# Side-chain swaps in a minibinder against a *Haloferax volcanii* transcriptional activator

The target is the dimethyl sulfoxide reductase transcriptional activator of *Haloferax volcanii*.

Target sequence: MADSTSGVAEAKADTLREQHLQLLLEIEPAKRCSCPLAGPDSAVEDVHTQLDGDVCHAEVTVGDGDASKVVHATTSVGDDCLCRAFAEFECVPRIRRADGECIVVETYLSDRAVITDLVERLDELTERVCLRRLTSDGRGDSTESKTATIDLSSLTAKQREAALIAVHHGYYETPRRTELATLAEALGISKSALSQRLNAVEAKLATAVFDSE

Starting binder sequence: PSNKEKIAAFAKELRKIFRMFAGYRNKDNISEAVYLMTDLFTVRAERVGLPVTEEHYQKLKSVAKWRMNMTLN

A model of the two together, with the target as the first chain:
Amino acid sequence: MADSTSGVAEAKADTLREQHLQLLLEIEPAKRCSCPLAGPDSAVEDVHTQLDGDVCHAEVTVGDGDASKVVHATTSVGDDCLCRAFAEFECVPRIRRADGECIVVETYLSDRAVITDLVERLDELTERVCLRRLTSDGRGDSTESKTATIDLSSLTAKQREAALIAVHHGYYETPRRTELATLAEALGISKSALSQRLNAVEAKLATAVFDSE
Amino acid sequence: PSNKEKIAAFAKELRKIFRMFAGYRNKDNISEAVYLMTDLFTVRAERVGLPVTEEHYQKLKSVAKWRMNMTLN
């Protein structure tokens, strides 16, 4: 074993591609998911997985303090596997945290369209997918065209206010950080009136896009 | 389904996409999130039977900009 570590640094890959987009997702797995990370007793960090055909190998650090140990989990996976979903798009998932309720995954990509396809696939496989961060080092092309804008004047000031407060107070989060009744009280209106305002915002935006003469 | 019913279905998808971004935390640069939200809107609109023209795309982008600008405050 007289091999030098410098020789390993010059090993060649078939392709090397810079991945300038960093994506951070929070995923609530489906109840029926067979993945070891989806179980109620899977509060773990430092998770590494490797997919070998229909078999997933996971190294998981469990325990606390001085008694930490690494365990190897092996399971058969099917079409509902999260790691397979990432592999289908040539993404390498970095699982930063898993606690039985959610899995926090980071991955790097170079193509925005791939992210769209990945997110749609994950939304099909899971109870919930949330985008926590998507950052760029500024190398992406800015080919923005400003040929048309939406006319937001159809939203009343009260409707715009309701939408803003709902976003800031976590109404759209799952689970919601605030109840509809609490928001309604802050606005001095009934719960049903607030619900109608938020539904109207969503409907007016959809209409403004697709039913503008 | 009628065009009106397709638009109502898209309004429900728009709400789901708003929820996907509810925990977004990168306040310094929302441009990639705006593009992603716009592309998700496009996929969901076509799924419910609403073809997306270039004019529709720019309007969806304006909705995404409006929504994501709320996270900057």

All structures and binding changes are computed predictions, not laboratory measurements.

## Round 1: F18L and N29Q

The F18L/N29Q variant shows essentially unchanged predicted binding. In binder helix 1, the smaller Leu18 gives up the phenyl ring's contacts with target Tyr172 and Leu205. In the following loop, the longer Gln29 reaches target Thr135 and hydrogen-bonds to the Ser136 backbone. These effects may cancel, and the starting design remains the incumbent.

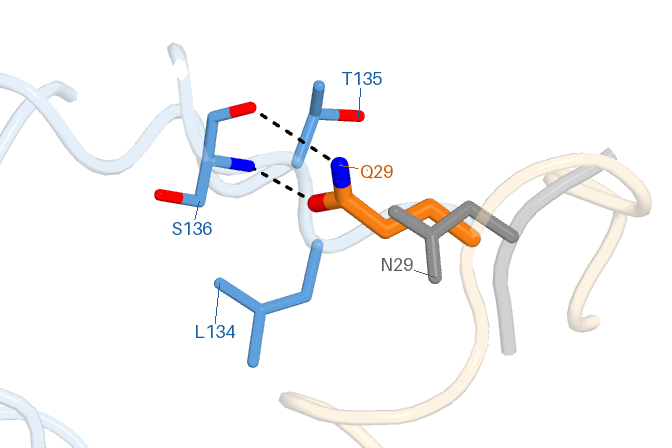
N29Q near target Leu134, Thr135 and Ser136, with the old side chain gray, the new one orange and target residues blue. Only one of the repeated predictions is pictured each time, with dashes for its possible hydrogen bonds; a bond that most other predictions lack is treated as absent in the text.

## Round 2: E32D and M70L

The computed verdict on E32D with M70L is neutral. In helix 2, the shorter Asp32 trades a salt bridge with target Arg112 for hydrogen bonds to Ser136. In helix 3, Leu70 reproduces methionine's hydrophobic contacts with target Ala163, Leu164 and Val167. Neither swap is kept.

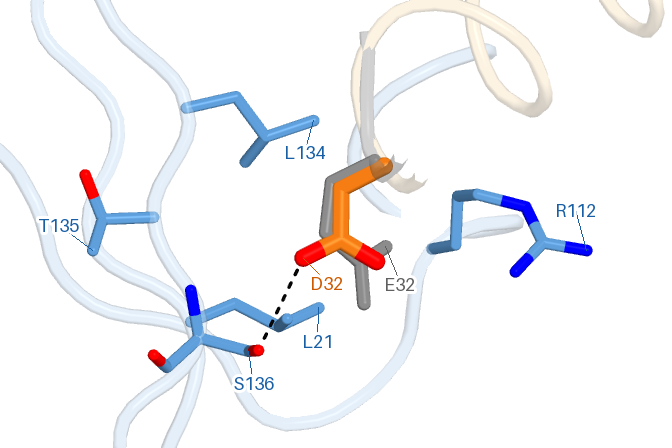
E32D beside target Leu21, Arg112, Leu134 and Ser136.

## Round 3: I7S, N26M, R44F and M70V

This set is likely a large setback and is discarded. Binder Ser7 scarcely reaches target Ala206 and Phe210, where isoleucine rested. Binder Phe44 cannot form arginine's salt bridges with target Glu120 and Asp123. Binder Met26 loses target Thr135, while Val70 loses target Ala163 and a hydrogen bond to His168. Lost hydrophobic contact and charge pairing are plausible causes, though no swap is isolated.

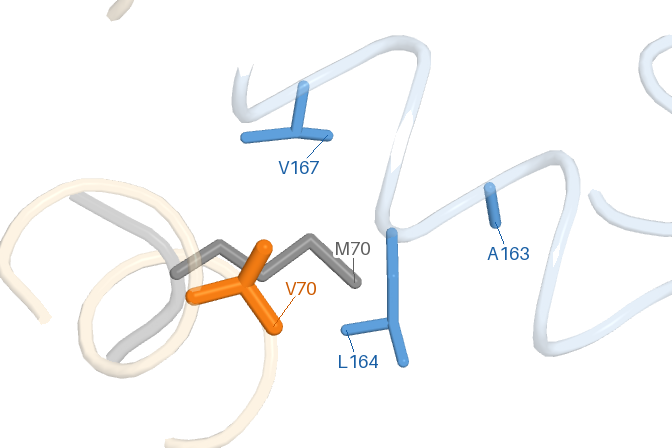
M70V beside target Ala163, Leu164 and Val167.

## Round 4: A11R, D39N, Q58I and K65N

These swaps are predicted to render the binder neither more nor less potent. Arg11 in helix 1 adds a salt bridge with target Glu202. Binder Asn39 and Ile58 preserve contacts with target Thr116 and Ala148, respectively, and binder Asn65 has no stable partner. The added charge pair brings no evident net benefit, so the incumbent stands.

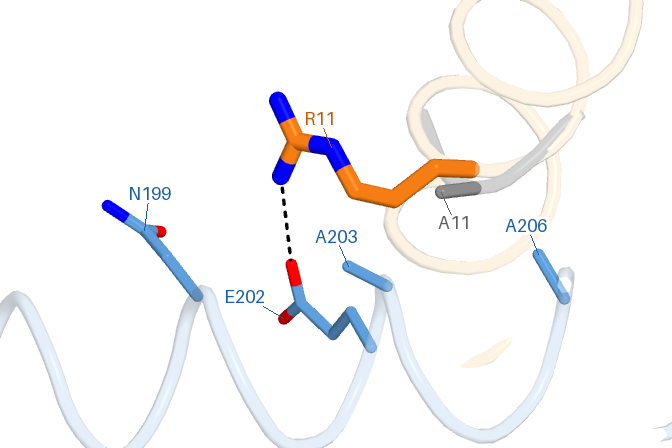
A11R near target Asn199, Glu202, Ala203 and Ala206.

## Round 5: L50F and Q58R

The L50F/Q58R variant shows about the same modelled binding and is set aside. Binder loop residue Phe50 lies against target Phe210 as leucine did, suggesting that either hydrophobic side chain serves. Arg58 in helix 3 loses glutamine's contact with target Ala148.

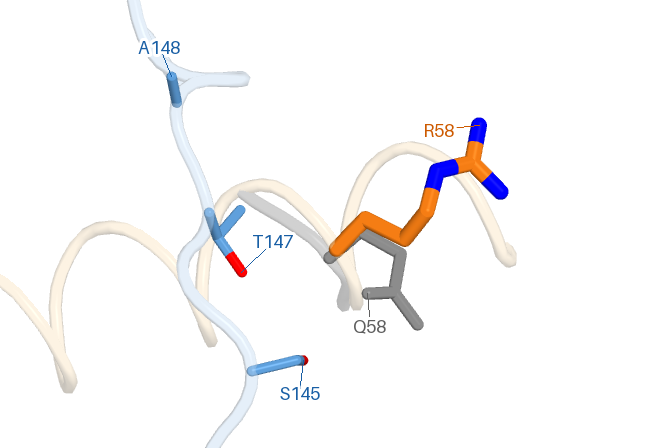
Q58R near target Ser145, Thr147 and Ala148.

## Round 6: A11K, E32M, Q58N and K65H

The predicted verdict on this combination is neutral. Binder Lys11 gains a hydrogen bond to target Asn199, and binder His65 meets target Ser145, while Asn58 largely withdraws from the interface. Binder Met32 touches target Arg112 without the salt bridge, which again appears dispensable. Nothing is carried forward.

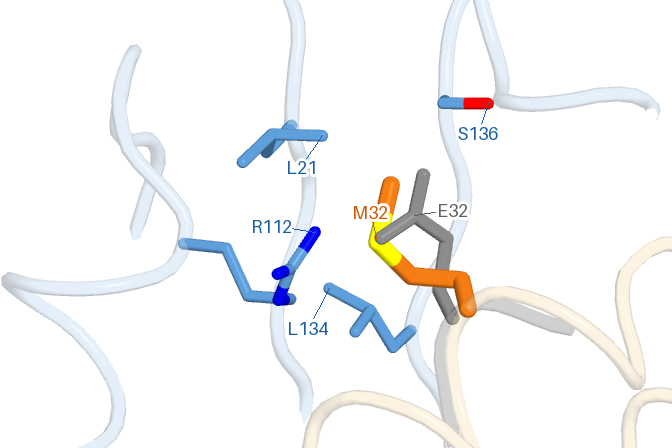
E32M beside target Leu21, Arg112, Leu134 and Ser136.

## Round 7: R25Q, Y35Q, L40N and K65M

These swaps are likely a setback and are dropped. In helix 2, Leu40 nestles against target Thr116, Val119 and Glu120, whereas polar Asn40 offers only a hydrogen bond to Thr116. Binder Gln25 keeps the backbone bond to target Arg132, Gln35 still meets target Arg112, and Met65 finds no lasting partner. Lost leucine packing is a reasonable explanation, although the swaps are not tested separately.

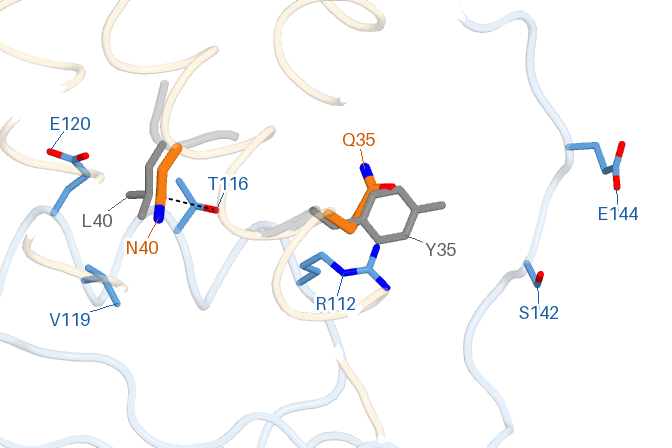
L40N and Y35Q near target Arg112, Thr116, Val119 and Glu120.

## Round 8: L14I, F18Y, Y24F and D39E

This set renders the binder slightly less potent in the prediction, leaving the incumbent in place. Binder loop residue Phe24 retains contact with target Leu131 through Leu134 but, lacking a hydroxyl, loses the hydrogen bond to the Leu134 backbone. Binder Tyr18 loses target Leu205, Ile14 shifts from target Glu202 toward Ala206, and Glu39 stays on target Thr116. The losses at binder positions 18 and 24 could each contribute.

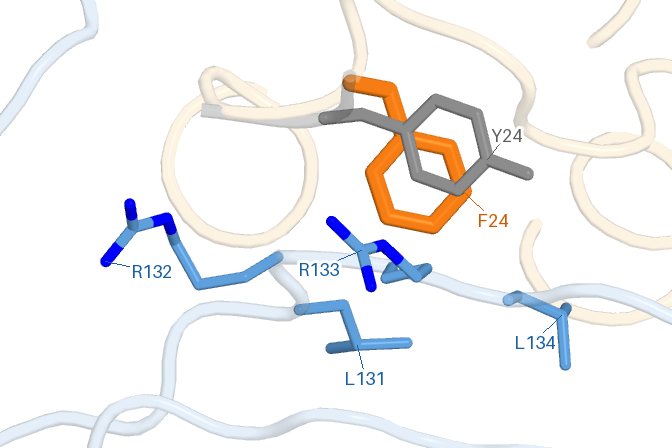
Y24F along target Leu131, Arg132, Arg133 and Leu134.

## Round 9: N29Q and K61R

The N29Q/K61R variant shows slightly better predicted binding and becomes the incumbent. Where binder Asn29 only grazed target Leu134, glutamine again reaches Thr135 and the Ser136 backbone. Arg61 in helix 3 loses lysine's salt bridge with target Glu144. Glutamine's extra reach may help, but its pairing with F18L was neutral, so the credit is uncertain.

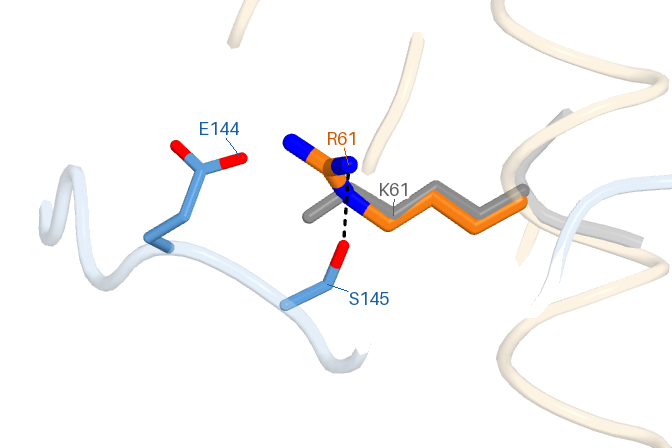
K61R near target Glu144 and Ser145.

## Round 10: P51L, H56Y, Q58E and V63Y

For these swaps, the computed verdict is neutral, and none is kept. Binder Tyr56 preserves histidine's contacts with target Val209 and Phe210. Binder Tyr63 keeps target Leu205 and exchanges Ile150 for Val209, suggesting that this hydrophobic surface tolerates larger rings. Binder Leu51 stays peripheral, and Glu58 loses glutamine's contacts with a target loop.

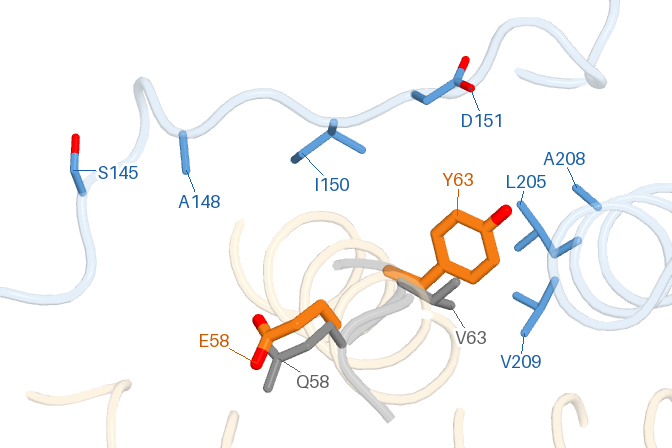
V63Y and Q58E near target Ser145, Ala148, Ile150, Leu205 and Val209.

## Round 11: N3R, R19E, N26Q and M70L

This combination is likely a slight improvement, and all its swaps enter the incumbent. Arg3 in helix 1 adds a hydrogen bond to the backbone of target Phe210. Binder Glu19 stays against target Tyr172 while removing a positive charge near Arg176. Binder Gln26 adds contact with target Arg133, and Leu70 matches methionine's contacts. The new contacts and reduced repulsion may share the benefit.

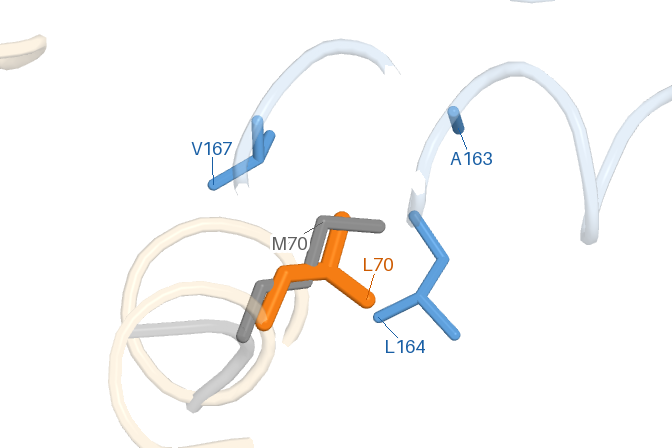
M70L beside target Ala163, Leu164 and Val167.

## Round 12: Q58F and S62L

This pair is expected to render the binder less potent and is rejected. Both helix 3 swaps replace polar side chains, losing hydrogen bonds to the target backbone at Lys146 and Ala148. Binder Phe58 retains only target Lys146, while Leu62 meets target Thr149 and Ile150. Elsewhere, binder Arg25 loses its backbone bond to target Arg132. Together, these losses may outweigh the new packing.

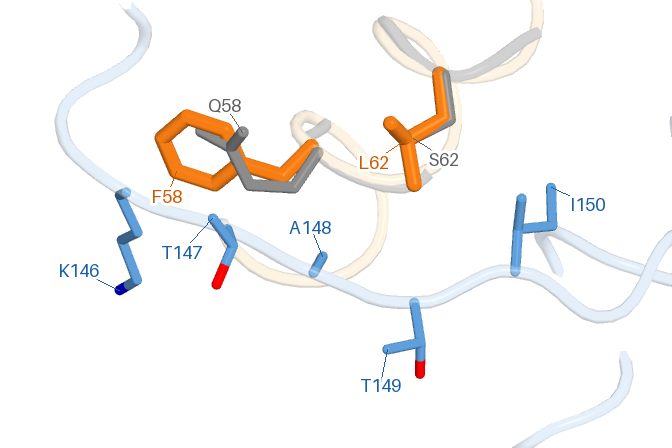
S62L and Q58F along target Lys146 through Ile150.

## Round 13: L14I and R67L

The L14I/R67L variant shows better modelled binding and becomes the incumbent. Binder position 14 moves from charged target Glu202 to nonpolar Leu205 and Ala206. In helix 3, Leu67 also settles on target Leu205, whereas arginine touched Val167. Hydrophobic packing from both helices plausibly explains the gain. L14I also belonged to the slightly poorer set in round 8, so it does not guarantee a benefit.

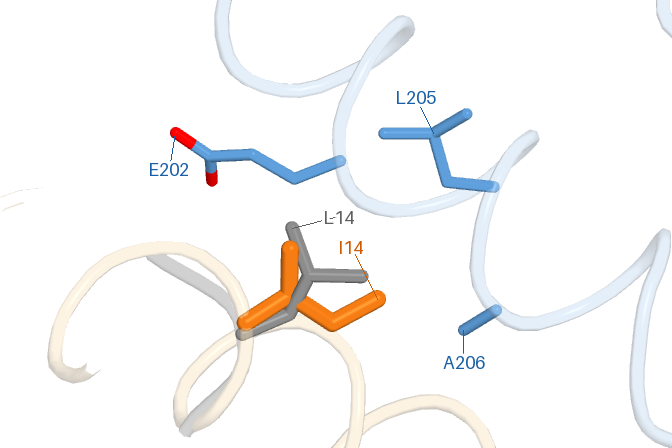
L14I beside target Glu202, Leu205 and Ala206.

## Round 14: K65R and T71I

K65R with T71I receives a neutral predicted verdict, and the incumbent stands. In helix 3, Arg65 gains a hydrogen bond to the backbone of target Lys146, while Ile71 loosens threonine's contact with target Val167. The changes may offset each other or simply matter little.

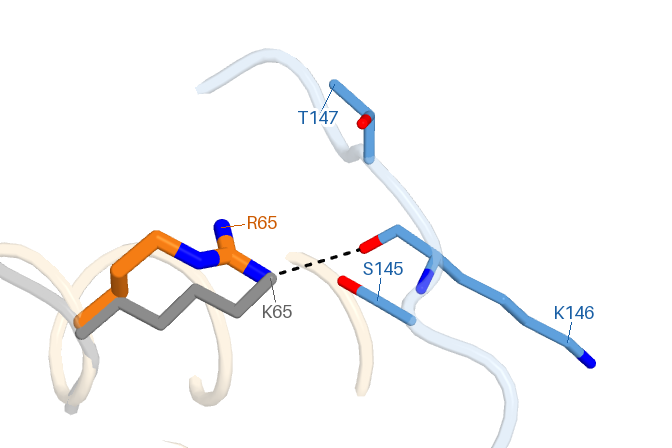
K65R near target Ser145, Lys146 and Thr147.

## Round 15: R25I, Q29N, Q58E and S62E

This set is likely a wash and is not adopted. Binder Ile25 loses a salt bridge with target Glu26 but keeps the backbone bond to Arg132. Binder Asn29 loses target Thr135, and Glu58 remains against target Ala148. Binder Glu62 forfeits serine's hydrogen bond to that alanine, suggesting that this loss alone does not explain round 12.

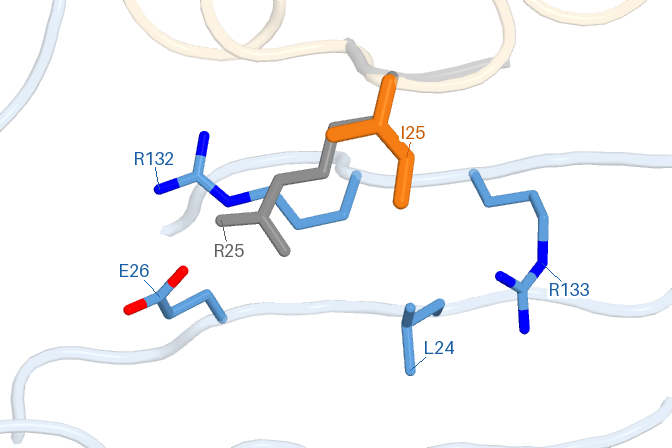
R25I near target Glu26, Arg132 and Arg133.

## Final design: N3R, L14I, R19E, N26Q, N29Q, K61R, R67L and M70L

The best design accumulates the swaps of rounds 9, 11 and 13. It is predicted to bind far better than the start, with a confidently modelled interface.

Final sequence: PSRKEKIAAFAKEIRKIFEMFAGYRQKDQISEAVYLMTDLFTVRAERVGLPVTEEHYQKLRSVAKWLMNLTLN

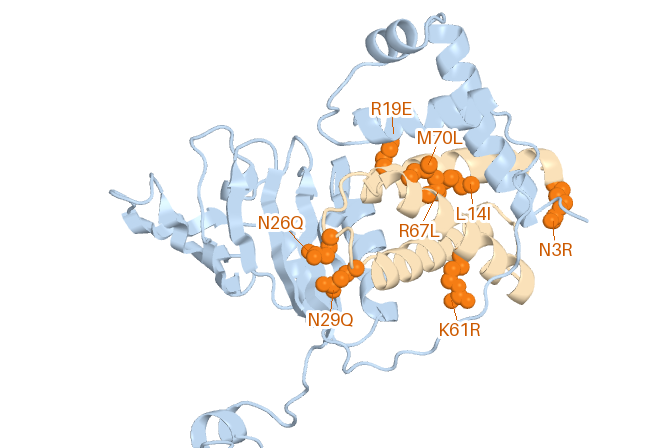
The final complex, with the target pale blue, the binder pale orange and side chains that differ from the start as orange spheres.

## What the target wants from a binder

The predictions favor hydrophobic coverage of the target helix bearing Leu205, Ala206, Val209 and Phe210. Binder Ile7, Phe10, Ile14, Leu60, Trp66 and Leu67 supply much of it, and the clearest gain comes with Ile14 and Leu67 together. On the target helix spanning Thr116 to Asp123, the favored designs use aliphatic binder residues at 36 and 40 and arginines at 44 and 47.

Along the target strand from Leu131 to Ser136, they retain binder Tyr24 with its hydroxyl, glutamines at 26 and 29, and a backbone bond from position 25, whose side chain can vary. They also carry binder Arg3 near target Phe210 and an acidic residue at binder position 19.

The poorer predictions, all from combined swaps, argue against small or polar residues at binder positions 7 and 40, removing the charge at 44, and placing bulky hydrophobic residues at 58 and 62 together. Extra polar contacts from positions 11 and 65 bring no evident predicted gain.